# Substitutions in a minibinder against a stress-response A/B barrel protein

The target was a stress-response A/B barrel domain-containing protein from Chaetothyriales.

Target sequence: MAPKYIKRVTLFKIPNEEDIDAVLAQYDILRKTAQKDGASYIVANEARRIENAAEERSQGYTLISITTFNSKEDYNYYDKQCSAHAKLRDFAATRRTGVAVLQLESDLGVGP

Starting minibinder: SEEEEKEEVIELIIKAARELMKETEIKKYLKKTKNLKNAIENLIMYSLDELVAKYGKEKAKKLLDPEVMKELIERFKKVKKEEEKKQ

This is the structural model for those sequences.
């Protein structure tokens, strides 16, 4: 039976170009420092600029982050307790004008 | 004294800048950015757990006043210049 993952898709509306780069740097820090019980627990994270942000269909979103977890428990920890994520959330909050957070199950592999 | 603690905070954050300049993924942002306030805030967030452990949450906030932020910007500029010369 193929393993199932929980994926979190976060979309930010960050209108300032420099702020997009700054939040991407925060995702680099998140990947290095996020821990649960003293150990790394995020299966994968990929954060990127949205290439078609100028198109109306992208609805103003400029940054996407895709984060993969082994379980709903780890997703909930990331969402509510993880200090590395809390710091990123606080950093992004003053720089974004919009956010969407989507959760899904995935059996299509381990990547973002 | 308070002045000594402010210098310690500055040195801790500048140490973080030097550490992150050794990382290929993060140093591109730190070397390229023209928004030095964003860069300093990134470094503070990286160092935040250590700052809170050493001074407590409220005192760490007080030590990061506008004068300290200005000095951090100036010292970070020097770190960027040092890293550019190594290329």
């Amino acid at each position: 039976m193929a393993p199932k993952y929980i994926k979190r898709v976060t979309l930010f509306k960050i209108p300032n170009e420099e702020d997009i780069d700054a939040v991407l740097a925060q995702y680099d820090i998140l990947r290095k420092t996020a821990q649960k019980d003293g150990a790394s627990y995020i299966v994968a994270n990929e954060a990127r600029r949205i290439e078609n942000a100028a198109e109306e269909r992208s609805q103003g979103y400029t940054l996407i982050s895709i984060t993969t977890f082994n379980s709903k428990e780890d997703y909930n920890y990331y969402d509510k307790q993880c200090s590395a994520h809390a710091k990123l959330r606080d950093f992004a909050a003053t720089r974004r004008t919009g956010v969407a957070v989507l959760q899904l199950e995935s059996d299509l592999g381990v990547g973002p | 004294s308070e002045e000594e603690e402010k210098e310690e905070v500055i040195e801790l954050i500048i140490k973080a800048a030097r550490e992150l300049m050794k990382e290929t993924e993060i140093k591109k942002y730190l070397k390229k950015t023209k928004n030095l306030k964003n860069a300093i805030e990134n470094l503070i967030m990286y160092s935040l757990d250590e700052l809170v452990a050493k001074y407590g949450k409220e005192k760490a906030k007080k030590l990061l006043d506008p004068e300290v932020m200005k000095e951090l910007i100036e010292r970070f500029k020097k770190v960027k210049k040092e890293e550019e010369k190594k290329q």

All structures and effects on binding described here were predicted by computer, and none was measured in a lab.

## Design 1: T33V

The binder's loop residue Thr33 hydrogen-bonded to the target's Glu18, and T33V replaced its hydroxyl with a methyl group. From what the model said, T33V likely had no effect on binding, so the starting design was kept.

Val33 only grazed Glu18, and the binder's Tyr29 also lost its hydrogen bond to that glutamate. However, the backbone of binder residues Lys34 and Asn35 now bonded to Glu18, which may have offset the losses.

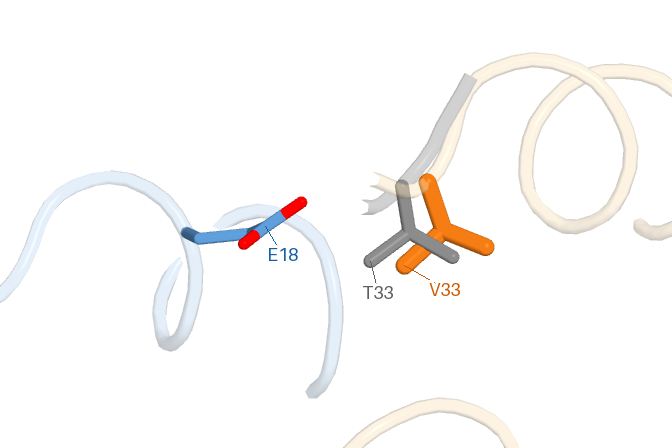
T33V beside the target's Glu18, with the old side chain in gray, the new one in orange and the target in blue. The close-ups each come from a single predicted structure, whose polar contacts are dashed; only those that persist from model to model count as bonds in the text.

## Design 2: Y29F

Tyr29, in the binder's second helix, hydrogen-bonded to the target's Glu18 and lay against its Asp21, Ala22 and Ala25. Y29F removed only the hydroxyl. The change seemed to hurt predicted binding and was dropped.

No reliable pose emerged, so there were no new contacts to read. Possibly the bulky ring sat poorly beside acidic target residues once it had no polar group to offer them.

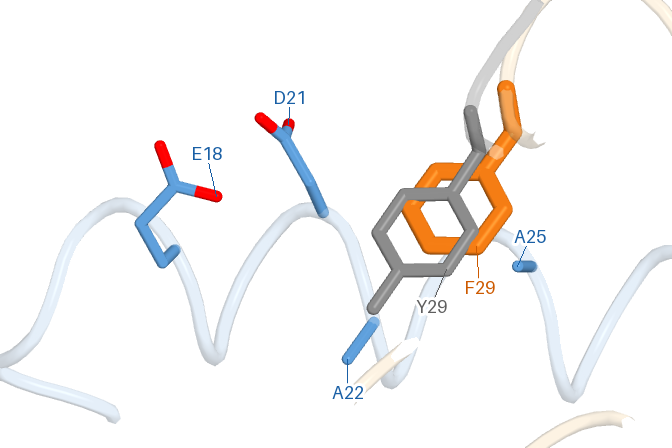
Y29F with the target's Glu18, Asp21, Ala22 and Ala25.

## Design 3: N38E

N38E put a longer, negatively charged side chain in the binder's third helix, where Asn38 hydrogen-bonded to the target's Asp19 and Arg95 and rested on its Ala22. The prediction for N38E on this target: probable impairment, and a large one.

The binder could not be placed with confidence. An amide both donates and accepts hydrogen bonds, which suits a spot between an acid and a base. Glutamate only accepts, and probably repelled Asp19.

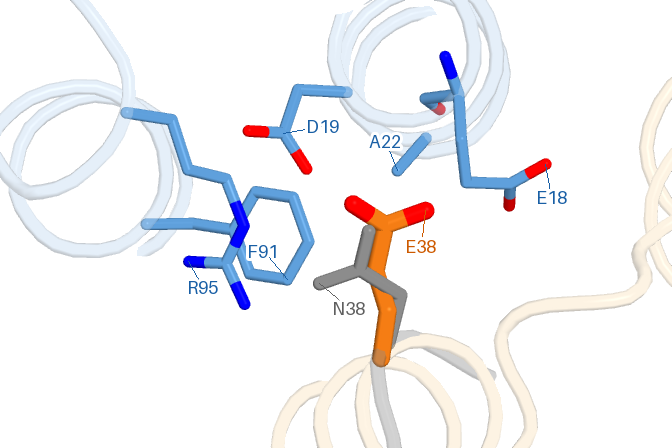
N38E laid onto the earlier design's pose, with the target's Asp19, Ala22 and Arg95 among the residues drawn.

## Design 4: T33L

T33L exchanged the binder's Thr33, a hydrogen-bond partner of the target's Glu18, for a larger hydrophobic residue. The way I read the prediction, it was a heavy loss for binding relative to the starting design.

The modelled complex was too uncertain to interpret. Valine had given up the same hydroxyl at no cost, so I suspected leucine's extra reach and different branching.

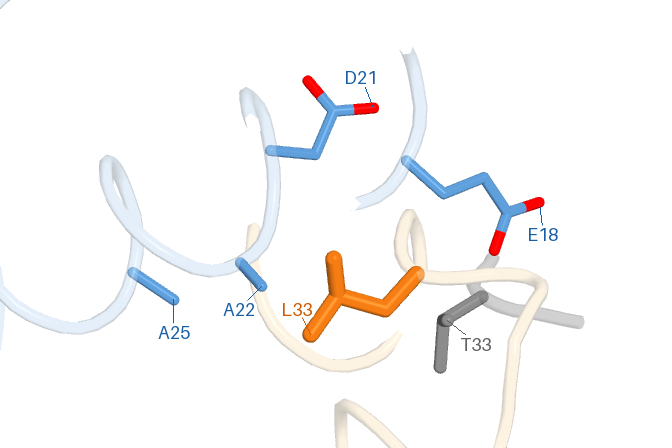
T33L with the target's Glu18, Asp21, Ala22 and Ala25.

## Design 5: Y29I

Y29I put a branched aliphatic residue in place of the binder's Tyr29, which lay across the target's Asp21, Ala22 and Ala25 and bonded to its Glu18. According to the model, Y29I likely diminished binding sharply, and it was discarded.

There was no trustworthy pose. Like phenylalanine, isoleucine has no side-chain polar group, and its branching close to the backbone may also have fitted badly between the helices.

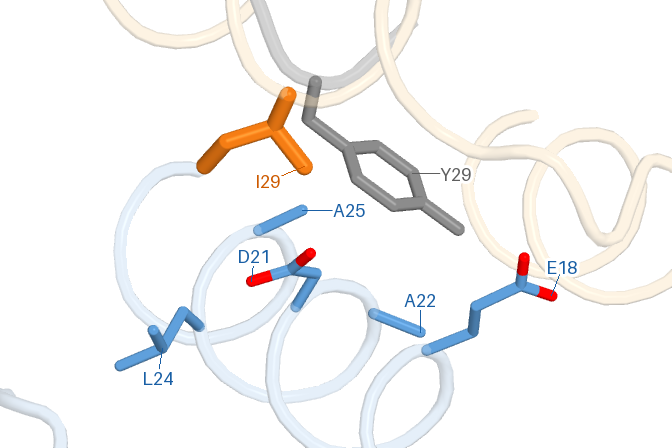
Y29I with the target's Glu18, Asp21, Ala22, Leu24 and Ala25.

## Design 6: L20M

Leu20, in the binder's first helix, had no consistent contact with the target. L20M kept it hydrophobic but made it unbranched and more flexible. The change seemed to hurt predicted binding badly, so leucine stayed.

The model found no convincing arrangement, and the interface contacts did not explain why. One guess is that leucine helped hold the binder's own helices in position.

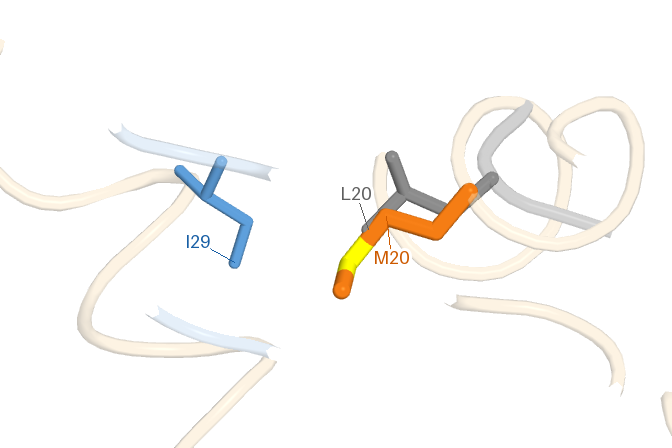
L20M with the target's Ile29.

## Design 7: N38D

N38D swapped amide for carboxylate, at nearly constant size, where the binder's Asn38 bridged the target's Asp19 and Arg95. The computed verdict on N38D: probable severe impairment compared with the starting design.

Its placement on the target was unresolved. Since short and long acids both fared badly, the likelier problem was putting a negative charge next to Asp19 while removing the hydrogen-bond donor.

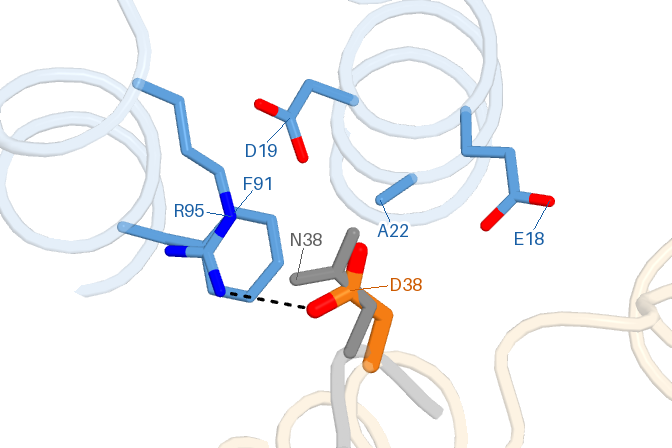
N38D with the target's Glu18, Asp19, Ala22, Phe91 and Arg95.

## Design 8: T33H

T33H introduced a polar ring at the binder's Thr33, the loop residue that bonded to the target's Glu18. As I saw it, this was a major loss for predicted binding, and the starting design remained the best design so far.

No dependable pose came out. Histidine can hydrogen-bond and leucine cannot, yet both did poorly while valine was tolerated. That pointed to size and shape as the constraint.

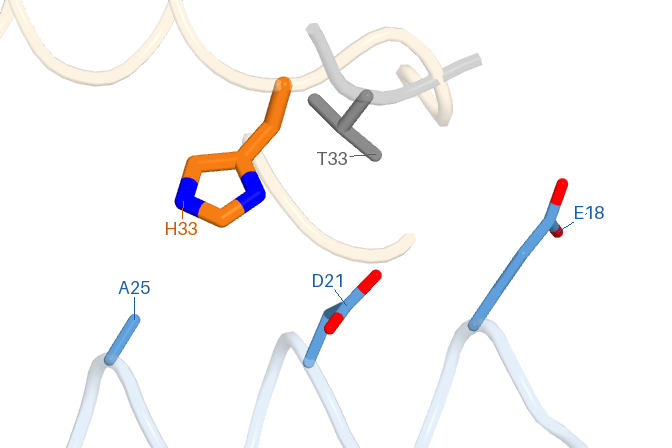
T33H with the target's Glu18, Asp21 and Ala25.

## Design 9: I26R

Ile26, in the binder's second helix, nestled against the target's Asp28 and Lys32. I26R made it long and positively charged. From what the model said, I26R likely diminished binding, and it was not kept.

The new contacts could not be established. Arginine might in principle have paired with Asp28, but it also brought like charge near Lys32 and probably sacrificed compact hydrophobic packing.

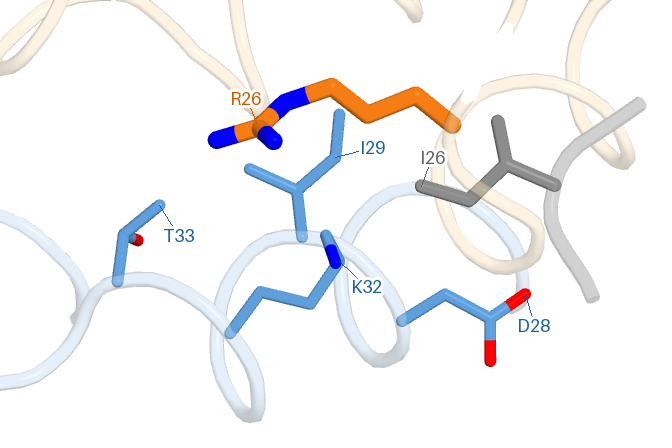
I26R laid onto the earlier design's pose, with the target's Asp28, Ile29, Lys32 and Thr33.

## Design 10: D49H

Asp49, in the binder's third helix, formed a salt bridge with the target's Lys87. D49H replaced the acid with a mostly neutral ring. The change seemed to do considerable harm to predicted binding, so aspartate stayed.

The model gave no firm pose. Losing the charge that complemented Lys87 was the simplest explanation, although the ring's bulk could have contributed.

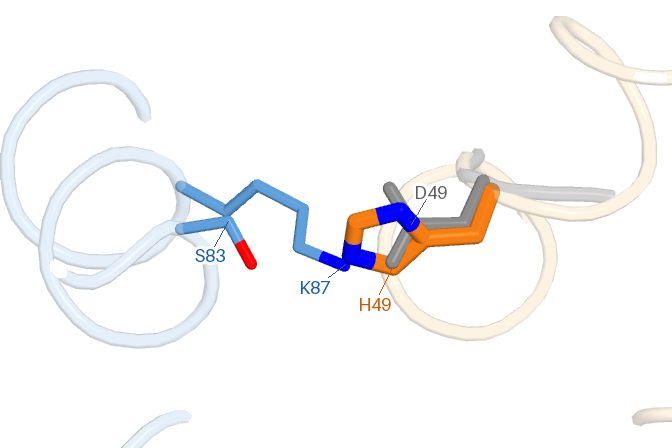
D49H laid onto the earlier design's pose, with the target's Ser83 and Lys87.

## Design 11: Y29S

Y29S put a small polar residue at the binder's Tyr29, whose ring covered the target's Asp21, Ala22 and Ala25 and whose hydroxyl reached its Glu18. The prediction for Y29S on this target: probable improvement. It became the best design so far.

Ser29 touched the target's Ala25 and hydrogen-bonded to its Asp28. The binder's Leu20 and Ile26 both gained contact with the target's Ile29, while the binder's Thr33 traded its Glu18 bond for packing against Ala22. Removing the ring probably let the helices settle closer, and serine combined small size with a hydrogen bond, as neither phenylalanine nor isoleucine could.

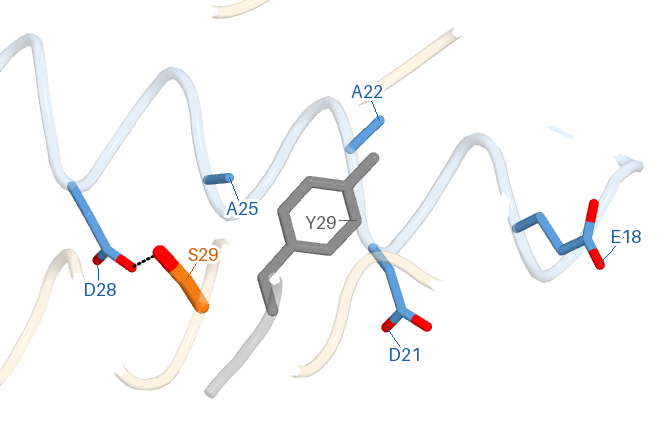
Y29S with the target's Glu18, Asp21, Ala22, Ala25 and Asp28.

## Design 12: E25D

With Y29S carried forward, Glu25 in the binder's second helix made a salt bridge to the target's Arg31 but also pressed against its like-charged Asp28. E25D shortened the side chain. To my eye it was a non-event for predicted binding, and it was not adopted.

Asp25 lost the salt bridge and only brushed Asp28. Reduced attraction and reduced repulsion may have roughly cancelled.

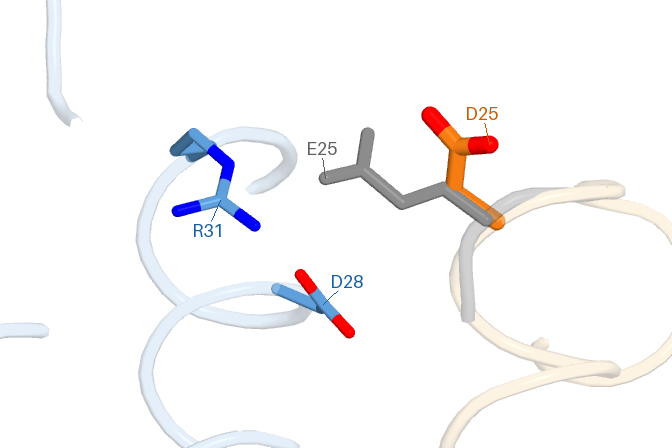
E25D with the target's Asp28 and Arg31.

## Design 13: N42W

Asn42, in the binder's third helix, hydrogen-bonded to the target's Gln26 and also touched its Phe91. N42W installed a large aromatic side chain. Going by the model, it likely weakened binding greatly compared with Y29S alone.

The complex had no well-defined pose. The rigid indole was plausibly too big for the available space.

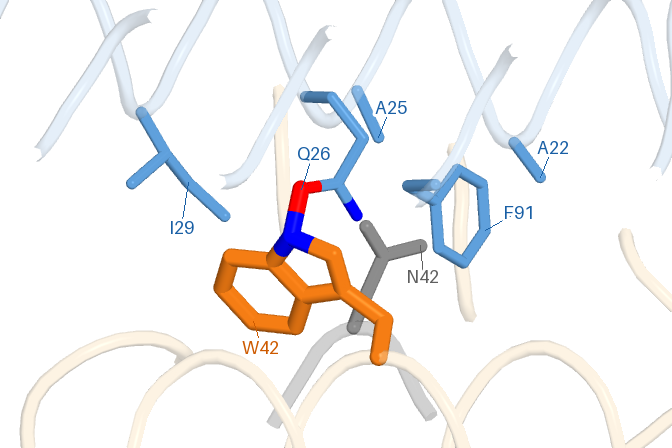
N42W with the target's Ala22, Ala25, Gln26, Ile29 and Phe91.

## Design 14: E25H

E25H removed the negative charge from the binder's Glu25, which paired with the target's Arg31 beside its Asp28. The change seemed to hurt a great deal in the prediction and was dropped.

No credible pose was available. The missing salt bridge alone was an unlikely cause, because aspartate had lost it harmlessly. Perhaps an acid near Arg31 still helped at a distance, or the ring fitted poorly.

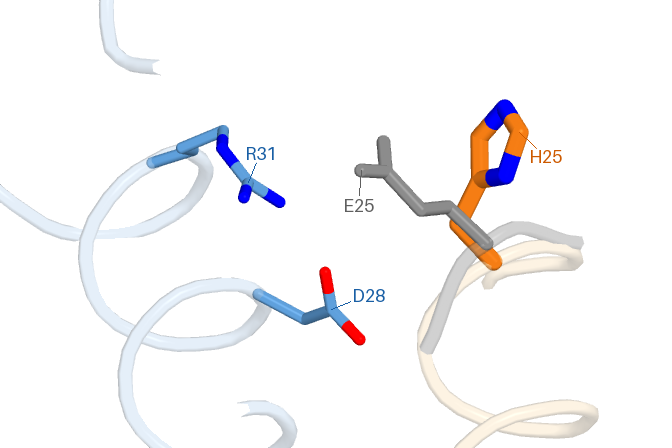
E25H with the target's Asp28 and Arg31.

## Design 15: D49L

D49L put a hydrophobic side chain where the binder's Asp49 paired with the target's Lys87. The computed verdict on D49L: probable impairment, by a wide margin, against the best design so far.

The binder's position was again uncertain. Histidine and leucine differ chemically but both remove the negative charge, which strengthened the case that this salt bridge mattered.

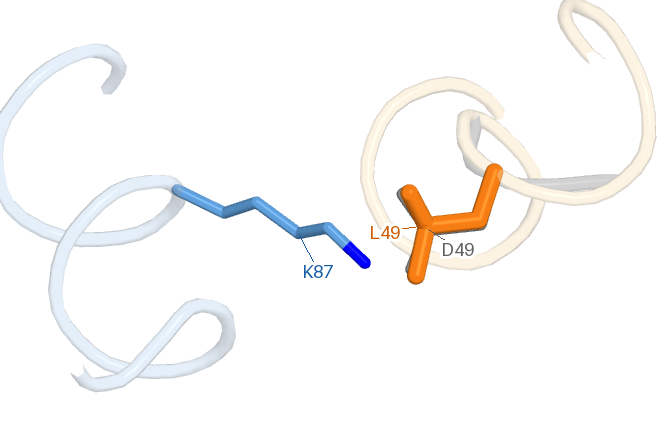
D49L laid onto the earlier design's pose, with the target's Lys87.

## Design 16: N35H

The binder's loop residue Asn35 leaned on the target's Glu18 and hydrogen-bonded to it. N35H exchanged its amide for an imidazole. The way I saw it, this was a loss for predicted binding, so asparagine stayed.

His35 kept the same interactions with Glu18. Elsewhere, though, the binder's Glu25 lost its salt bridge to the target's Arg31, and the binder's Thr33 came off the target's Ala22. The larger ring may have preserved its own contacts by shifting the rest of the interface.

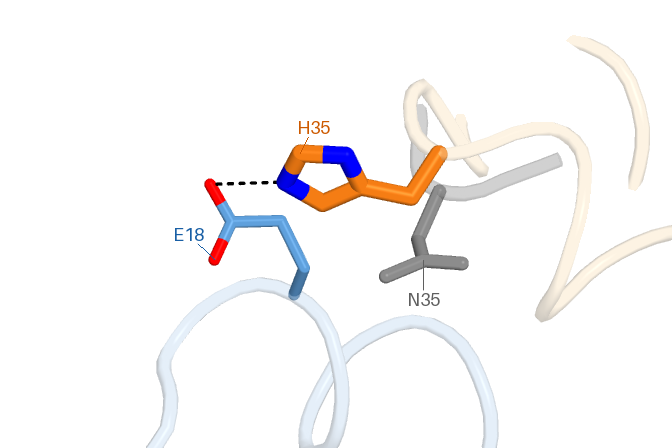
N35H with the target's Glu18.

## Design 17: N42M

N42M put a flexible hydrophobic chain at the binder's Asn42, which bonded to the target's Gln26 and touched its Phe91. From what the model said, N42M likely enhanced binding, making Y29S+N42M the best design so far.

Met42 gave up the hydrogen bond but spread across the target's Ala22, Ala25, Gln26 and Phe91, while the binder's Thr33 lost its packing against Ala22. Methionine could presumably bend to fit this largely nonpolar patch in a way tryptophan could not.

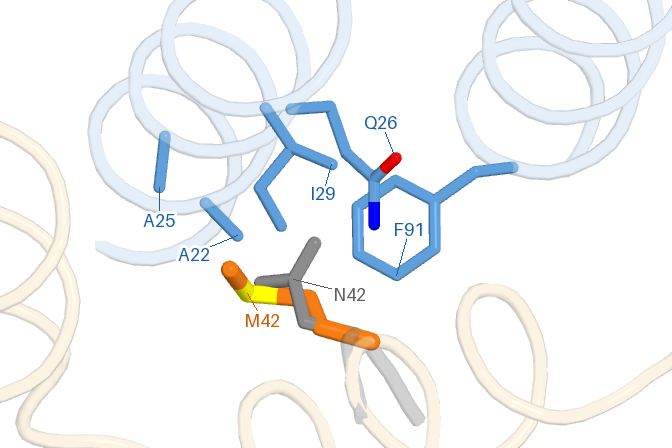
N42M with the target's Ala22, Ala25, Gln26, Ile29 and Phe91.

## Design 18: T33V

T33V was now made on top of Y29S+N42M, where the binder's Thr33 only skimmed the target's Asp21, Ala22 and Ala25. The change seemed to help predicted binding greatly, and it was kept.

Val33 sat against the target's Ala22. In the starting design, the same substitution had cost a hydrogen bond to Glu18 and come out even. Here that bond was already gone, so valine probably replaced an underused hydroxyl with useful nonpolar surface at almost the same size.

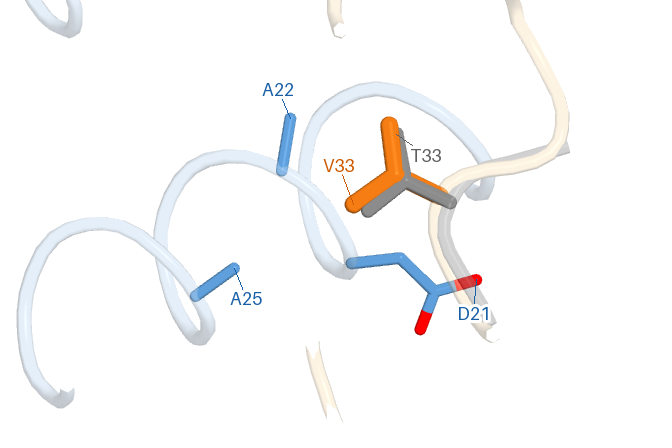
T33V with the target's Asp21, Ala22 and Ala25.

## What this target wants from a binder

The best design overall was Y29S+T33V+N42M, which had a confidently modelled interface and was predicted to bind far better than the start.

Final sequence: SEEEEKEEVIELIIKAARELMKETEIKKSLKKVKNLKNAIEMLIMYSLDELVAKYGKEKAKKLLDPEVMKELIERFKKVKKEEEKKQ

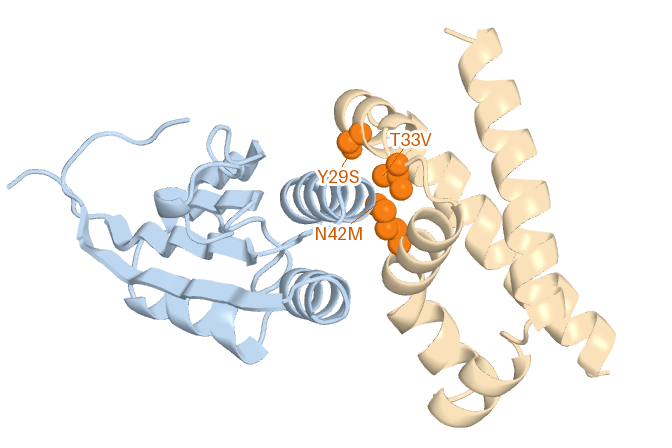
The whole final complex, with the target in pale blue, the binder in pale orange and the side chains of Y29S+T33V+N42M as orange spheres.

The predictions favored close packing along the target helix bearing Ala22, Ala25 and Ile29. On the binder, that meant a small hydrogen-bonding serine at position 29, a flexible hydrophobic methionine at 42 and, with those in place, a compact valine at 33. The binder's Leu20, Ile26 and Tyr46 covered the target's Ile29.

Around that patch, they favored keeping matched polar partners: the binder's neutral Asn38 between the target's Asp19 and Arg95, its Asn35 at the target's Glu18, and its acidic Asp49 opposite the target's Lys87. The binder's Glu23 and Glu41 formed salt bridges with the target's Lys32 and Arg95, respectively, and its Met45 lay on the target's Lys87 and Phe91, but these positions, like Tyr46, were never varied.

The predictions argued against acids at binder position 38, losing the charge at 49, phenylalanine or isoleucine at 29, larger residues at 33 and tryptophan at 42. They also disfavored methionine at 20, arginine at 26 and histidine at 25 or 35. These preferences can depend on the neighbors, since valine at 33 was favored only after the surrounding interface had changed.